Mutating an antibody against a Streptomyces DUF6197 protein

The target was a DUF6197 family protein from Streptomyces, possibly a single domain of it. The site consisted of several helical stretches and neighbouring loops, rich in arginine and tryptophan.

Target sequence: MAPDEVLRKAATIIDRDGHNKYGSFAWPPPGDPNADSARIQPVEEAGRSAPVSATGAIERAAWGTVMEFALSTPNFDAQYAQCLQAQNYFLRWVRRNCAIWDVSSWNDDRDTTAEDVARALRQAARDWPAWSAAARA

Starting antibody Fv: VH: QVQLQESGPGLVKPSETLSLTCSVSGASISSGASIWIRQPAGKGLEWIGRFSPFAKPLYNPSLRSRVTMSVDTSKNQFSLKLTSVTAADTAVYYCARLDSYLGEFGVFDYWGQGTLVTVSS VL: DIQMTQSPATLSASVGDRVSITCRASQSISEYLAWYQQKPGKAPKLLIYKASTLQSGVPSRFSGSGSGSEFTLTISSLQPDDFAIYYCQQGPYSPKTFGQGTKVEIK

Predicted structure:
């Protein structure tokens, strides 16, 4: 997958699964878990489906889960370079378009909304063809 | 190519509001970051603030209580308001943009020509 | 805020001289330093970004060096067109900050 395809998927993931601040995915869940230790490990399921940061959304677009659990996926190596390329491109896009030095600072800003993140990911995807052409020149 | 042009009154009375507009051609202000920078006569450059369609406006803490930036996407323009001005606000005001591939390095590669604003009775 | 300190404030030189301007950041900015040239009545013009990369159209007599917190702009053989004010600027931090400027003038 090229960076624009990864970023479009990441935006859809934000819309579907929700947005998270201060971590790649939402964990632990709020409240008092009624968990008996006999249940399936919920943290790995949260990696696949809980609200995500922009970074976590890109990872879930690449592997179906976040980096913490991606090593055990059958596609880890094949998708690793594509995930990093999309993350590096999005970092550079945030610097240019938001004038904020890193993605986590932008993502975690008190006033950044899920709509802002999804819109940024989609615009970065739209900008990729021009960026890619200029970088090769 | 991308071109920036400042416009607005050259003279503003003390305690009033300074208002400037930057007209952009050759690029859409719906992407990239839009910046105001000022320079008092014979002095250095001071970054005022940044507007982005993808983040809240960010202002220099030294001016934050008096500064507002806004956009008019239909006219492809962005604007600066600085309230309660004094003689210390007399400067050349520049608009600038980060919508080139150099923006990832935090540099300003598109500048307007600048407009002098004098604060005087 | 990151303070950017330039030295010297004024540099008197003759055409053909090799001149250097130093810029120091109050904390590390890695390699993300820019140099601008400003002539009277004009907007600043970007000369160098990423400490040492020349902007397109900038003469090769200009060079930049440094990383971390200390940086240098060098003009290897000063030309009449190079008499101007030079500013450094850090990229990573907000508010973006500039050095106080160095005026290069005719001796």
């Amino acid at each position: 997958m090229a960076p624009d395809e990864v970023l479009r998927k990441a935006a859809t993931i934000i819309d579907r699964d929700g947005h998270n601040k201060y971590g790649s995915f939402a964990w632990p869940p709020p409240g008092d878990p009624n968990a008996d230790s006999a249940r399936i490990q919920p943290v790995e399921e949260a990696g696949r489906s809980a609200p995500v940061s922009a970074t976590g959304a890109i990872e879930r677009a690449a592997w179906g889960t976040v980096m913490e659990f991606a090593l055990s996926t059958p596609n880890f190596d094949a998708q690793y370079a594509q995930c990093l390329q999309a993350q590096n491109y999005f970092l550079r896009w945030v610097r240019r378009n938001c004038a904020i030095w890193d993605v986590s600072s932008w993502n975690d800003d008190r006033d950044t909304t899920a709509e802002d993140v999804a819109r940024a990911l989609r615009q970065a995807a739209r900008d990729w063809p021009a960026w890619s052409a200029a970088a090769r020149a | 190519q991308v071109q920036l042009q400042e416009s607005g009154p050259g003279l503003v009375k003390p305690s009033e509001t300074l208002s400037l507009t930057c007209s952009v051609s050759g690029a859409s202000i719906s992407s990239g970051a839009s910046i105001w920078i000022r320079q008092p006569a014979g002095k250095g450059l001071e970054w005022i603030g940044r507007f982005s369609p993808f983040a809240k406006p960010l202002y220099n803490p030294s001016l934050r209580s008096r500064v507002t930036m806004s956009v008019d996407t239909s006219k492809n323009q962005f604007s600066l308001k600085l309230t309660s001005v004094t003689a210390a606000d007399t400067a050349v005001y520049y608009c600038a943009r980060l919508d080139s591939y150099l923006g990832e390095f935090g540099v300003f590669d598109y500048w307007g020509q600048g407009t002098l604003v004098t604060v005087s009775s | 805020d990151i303070q950017m300190t330039q030295s010297p404030a004024t540099l008197s030189a003759s055409v053909g001289d090799r001149v250097s301007i130093t810029c120091r950041a109050s904390q590390s900015i890695s390699e993300y330093l820019a140099w601008y040239q400003q002539k009277p009545g004009k907007a600043p013009k970007l000369l160098i970004y990423k400490a040492s990369t020349l902007q397109s159209g900038v003469p090769s007599r200009f060079s930049g060096s440094g990383s971390g917190s200390e940086f240098t702009l060098t003009i290897s053989s000063l030309q009449p067109d190079d008499f101007a004010i030079y500013y450094c600027q850090q990229g990573p931090y907000s508010p973006k900050t500039f050095g106080q400027g160095t005026k290069v003038e005719i001796k």

Residues are numbered sequentially along each chain shown, with H: marking the heavy chain, L: the light chain and no prefix the target. All structures and effects on binding were computed from a model's assessment of the interface, not measured. Each variant was made from, and compared with, the best design so far, called the working design.

1. H:Leu98 to Tyr, in CDR-H3, was predicted to destabilize the complex. The leucine had rested against Ala99, a simple nonpolar pairing, while the variant could not be placed reliably. The larger ring may have been hard to accommodate among the starting loops, and the mutation was dropped.

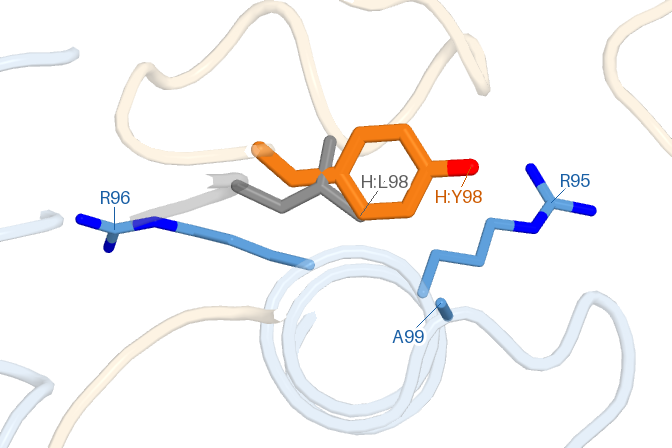
H:Leu98 to Tyr near Arg95, Arg96 and Ala99, with the old side chain gray, the new one orange and target residues blue. In every panel, a dashed line is a polar contact in that particular model; a bond that most other predictions lack is treated as absent in the text.

2. H:Ser52 to Lys, in CDR-H2, was inferior by the score. Serine had hydrogen-bonded to the backbone of Asn97, and no dependable binding geometry emerged with lysine. A long, charged side chain probably could not replace a short hydroxyl so close to the target's main chain.

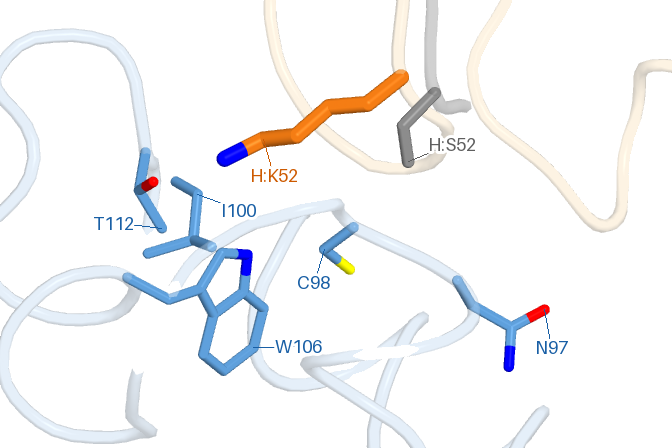
H:Ser52 to Lys near Asn97, Cys98, Ile100 and Trp106.

3. H:Ser52 to Thr was also predicted to destabilize the complex. Threonine retained a hydroxyl that could in principle reach Asn97, yet the antibody's placement became uncertain. Both results suggested a space too tight for even an extra methyl group, and serine stayed.

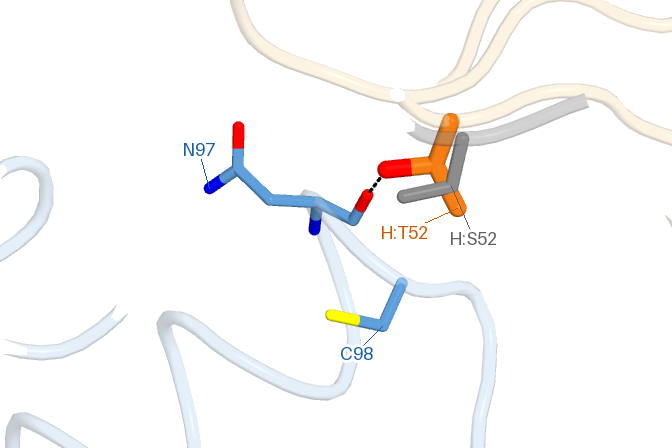
H:Ser52 to Thr beside Asn97 and Cys98.

4. H:Glu104 to Val, in CDR-H3, gave an inferior score. Glutamate had lain along Arg92 and formed a salt bridge with it. The variant's contacts were unresolved, but valine is short and uncharged, so losing that charge pair was a likely cause.

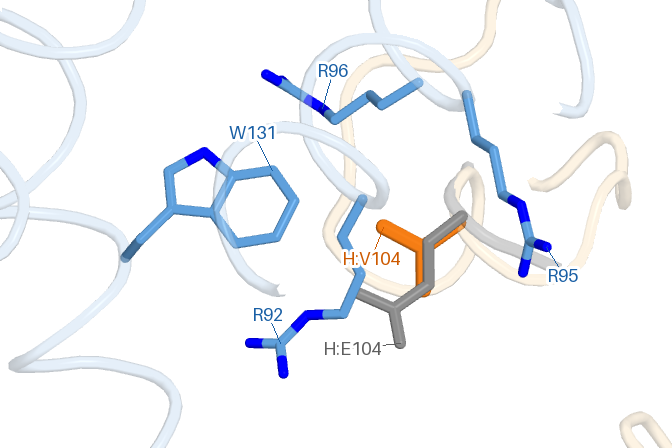
H:Glu104 to Val near Arg92, Arg95, Arg96 and Trp131.

5. H:Gly103 to Tyr, L:Tyr32 to Asp and L:Ser94 to Thr were together predicted to destabilize the complex. L:Tyr32, in CDR-L1, had packed against Trp101, whereas H:Gly103 had only grazed Arg95 and Arg96, and L:Ser94 had brushed Ala99. Aspartate would be a poor partner for an indole face, but with three mutations and no trustworthy structure, none could be singled out.

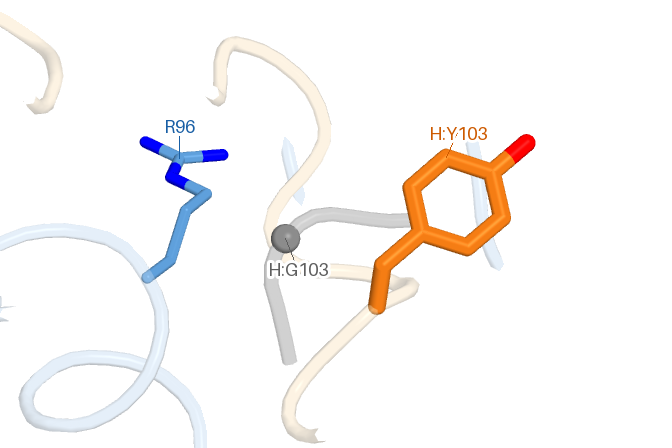
H:Gly103 to Tyr near Arg96, with the variant laid onto the earlier design's pose.

6. L:Pro92 to Met, in CDR-L3, scored as inferior. Proline had also leaned on Trp101, and the model found no convincing arrangement with methionine. Proline's ring both stacks well on aromatic groups and restrains a loop, so a flexible replacement may have sacrificed either benefit.

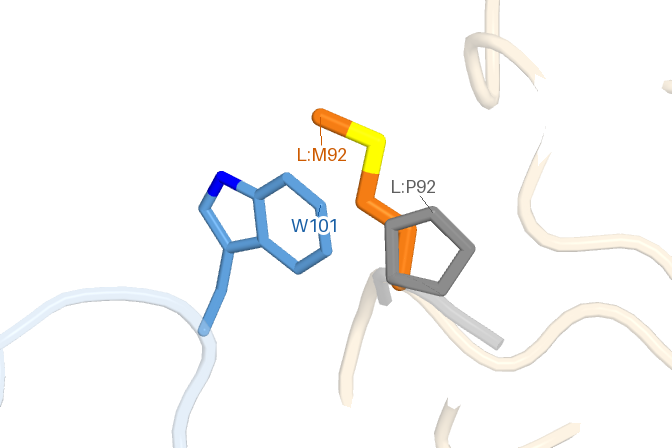
L:Pro92 to Met beside Trp101.

7. H:Ala55 to Phe, in CDR-H2, was predicted to destabilize the complex, leaving the starting antibody as the working design. Alanine had sat just within reach of Cys98, Ile100 and Trp106, and the variant's position was poorly defined. Light contact need not mean spare room, and the phenyl ring may simply have been too large.

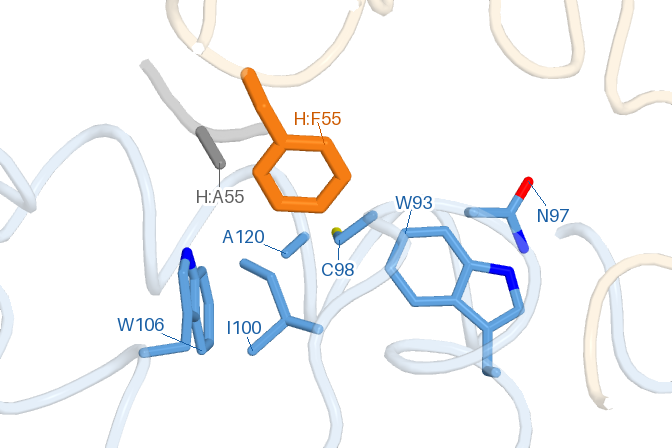
H:Ala55 to Phe near Trp93, Cys98, Ile100 and Trp106.

8. H:Tyr101 to Ser, in CDR-H3, was superior by the score and entered the working design. Tyrosine had packed against Trp131 and Ala134, while serine only skimmed Arg96. The contacts did not explain the gain, although it suggested that the ring's packing was dispensable.

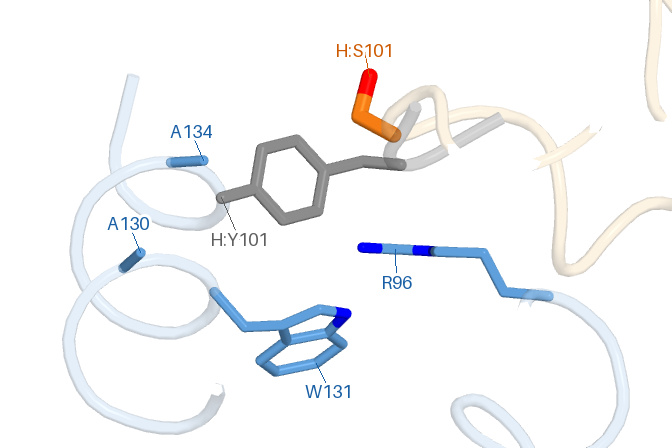
H:Tyr101 to Ser near Arg96, Trp131 and Ala134.

9. H:Gly32 to Asn, H:Leu98 to Thr and L:Pro92 to Phe were predicted to destabilize the complex greatly and were discarded. The glycine backbone, in CDR-H1, had hydrogen-bonded to Asn97, while leucine had met Ala99 and proline Trp101. No reliable model showed what replaced these contacts, and disturbing any of them could have contributed.

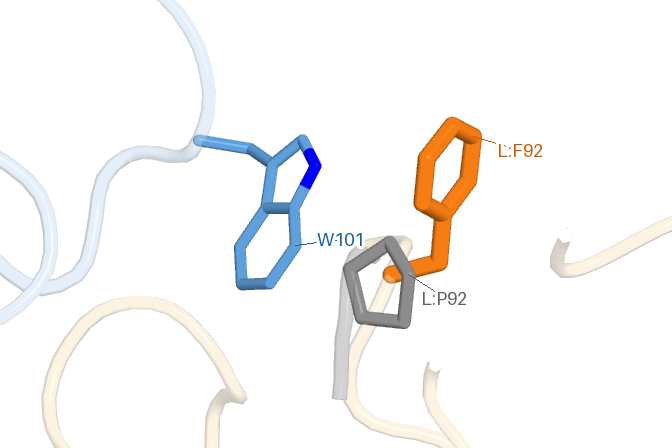
L:Pro92 to Phe beside Trp101, with the variant laid onto the earlier design's pose.

10. L:Gly91 to Ala, in CDR-L3, was predicted to stabilize the complex and was kept. Glycine had hardly reached Trp101, whereas alanine packed against it. A hydrogen bond also appeared between the backbones of H:Ala33 and Arg96. The added methyl plausibly filled a small gap beside the indole and helped the antibody settle.

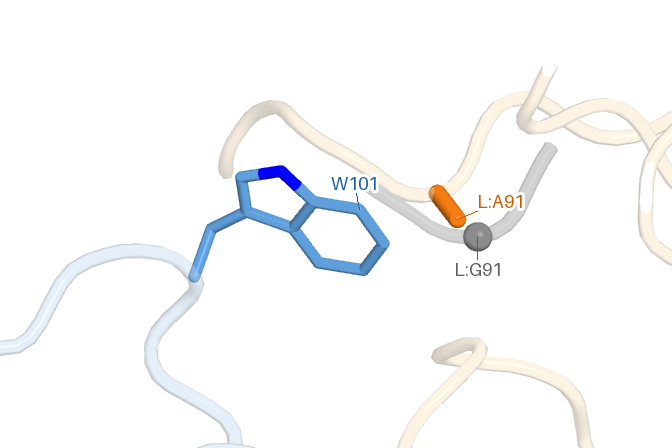
L:Gly91 to Ala beside Trp101.

11. H:Ser31 to Gly, H:Gly32 to Tyr and H:Leu58 to Gly produced a far superior score, and all three were carried forward. Where H:Ser31 had merely brushed Asn97, the glycine backbone hydrogen-bonded to Arg96 and Asn97. Position H:32 exchanged its backbone bond to Asn97 for tyrosine packing against Arg96, and H:58 made no steady contact in either form. Elsewhere, H:Ala33 gained packing against Cys98 and Ala99, H:Arg50 shifted its packing from Cys98 to Ile100, and H:Phe54 lost its packing against Asn97. Glycine's flexibility may have let CDR-H1 lay an aromatic ring along the arginine, though no mutation was tested alone.

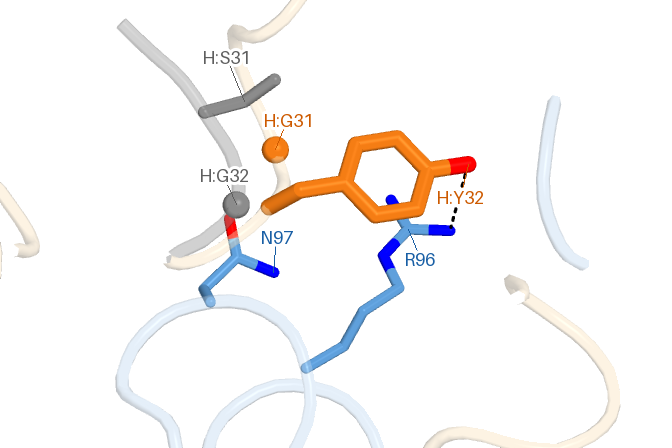
H:Gly32 to Tyr and H:Ser31 to Gly beside Arg96 and Asn97.

12. H:Tyr32 to Asp with L:Tyr32 to Arg was far inferior by the score, so both tyrosines stayed. They had packed against Arg96 and Trp101 respectively, and the variant had no credible binding mode. Aspartate can pair with arginine, and arginine can stack on tryptophan, but here those possibilities apparently did not make up for removing both rings.

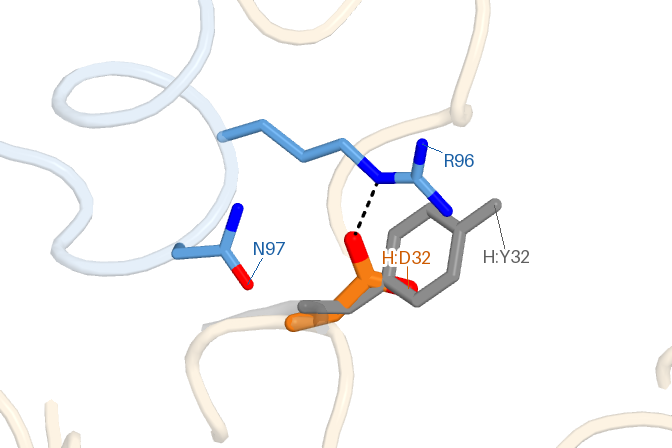
H:Tyr32 to Asp beside Arg96 and Asn97.

13. H:Pro53 to Asn, H:Phe54 to Ile and H:Leu98 to Ile were predicted to destabilize the complex severely and were set aside. The proline backbone had hydrogen-bonded to Arg119. Phenylalanine had nestled among Trp93, Arg119, Ala120 and Gln123, with its backbone bonded to Trp106, while leucine by then only grazed Arg95 and Arg96. The new contacts could not be established. Disruption of the CDR-H2 tip seemed the likeliest cause, but it was not isolated.

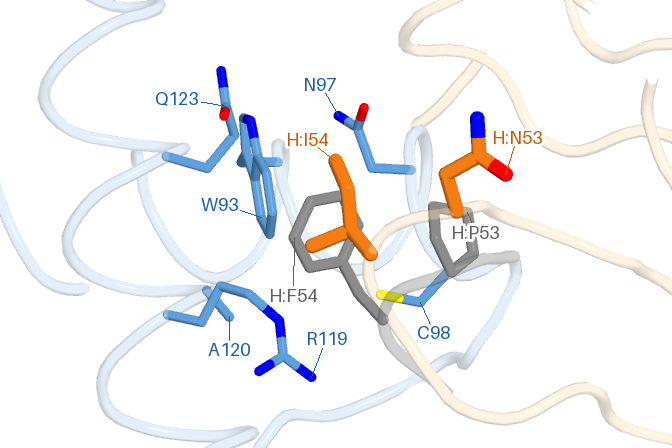
H:Phe54 to Ile and H:Pro53 to Asn near Trp93, Arg119, Ala120 and Gln123.

14. H:Leu98 to Tyr with H:Ser101 to Tyr was predicted to stabilize the complex, and both were adopted. H:Tyr98 packed against Arg95 and Ala99, replacing leucine's glancing contacts. H:Ser101 had lacked a steady partner, and the restored tyrosine only just reached Ala135, but neighbouring H:Leu102 now packed against Trp131, Ala134 and Ala135. Each tyrosine had been the inferior option earlier, in variants 1 and 8. Their value therefore seemed to depend on context, perhaps because the intervening mutations let CDR-H3 sit differently.

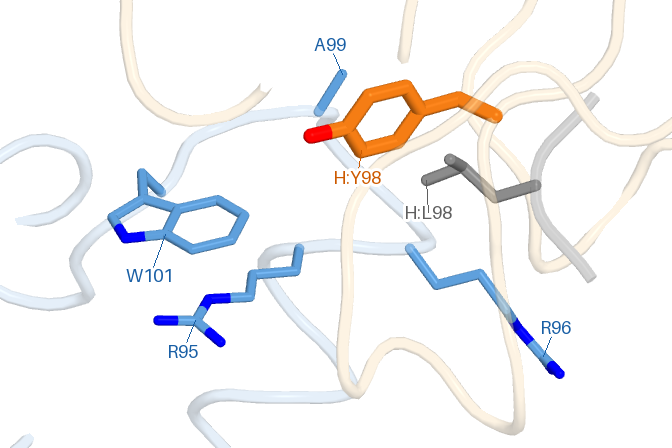
H:Leu98 to Tyr near Arg95, Arg96, Ala99 and Trp101.

Variant 14 was the best design overall, far superior to the start by the score and with a confidently predicted interface. It carried H:Gly31, H:Tyr32, H:Gly58, H:Tyr98 and L:Ala91, with H:101 back at its original tyrosine.

Final sequence: VH: QVQLQESGPGLVKPSETLSLTCSVSGASISGYASIWIRQPAGKGLEWIGRFSPFAKPGYNPSLRSRVTMSVDTSKNQFSLKLTSVTAADTAVYYCARYDSYLGEFGVFDYWGQGTLVTVSS VL: DIQMTQSPATLSASVGDRVSITCRASQSISEYLAWYQQKPGKAPKLLIYKASTLQSGVPSRFSGSGSGSEFTLTISSLQPDDFAIYYCQQAPYSPKTFGQGTKVEIK

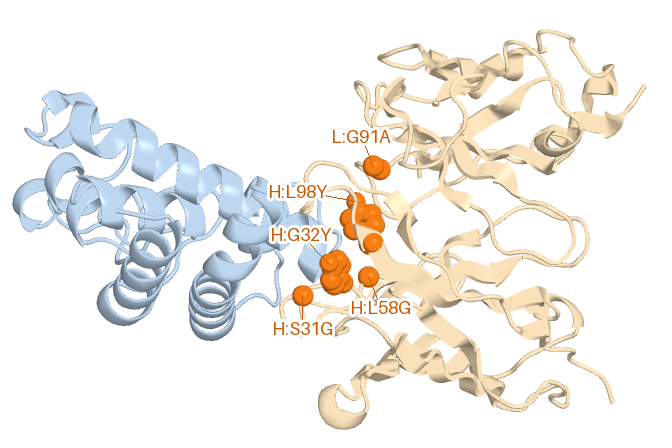
The final complex, with the target pale blue, the antibody pale orange and side chains that differ from the start as orange spheres.

The predictions favored a binder that followed the target closely from Arg95 to Trp101. H:Gly31 and H:Ala33 supplied backbone hydrogen bonds, H:Arg50 and the small H:Ser52 bonded to the target's backbone, and H:Tyr32 and H:Tyr98 provided aromatic surfaces for Arg96 and Arg95. Trp101 was best served by L:Tyr32 alongside the compact L:Ala91 and L:Pro92. Around this core, the preferred design had aromatic H:Phe54 near Trp93, acidic H:Glu104 opposite Arg92 and nonpolar H:Leu102 against Trp131.

The predictions disfavored extra bulk at H:52 or H:55, loss of the acid at H:104, replacement of L:Pro92, and combinations that put a charge at position 32 of either chain. Tyrosine at H:98 was favored only in company with the other retained mutations.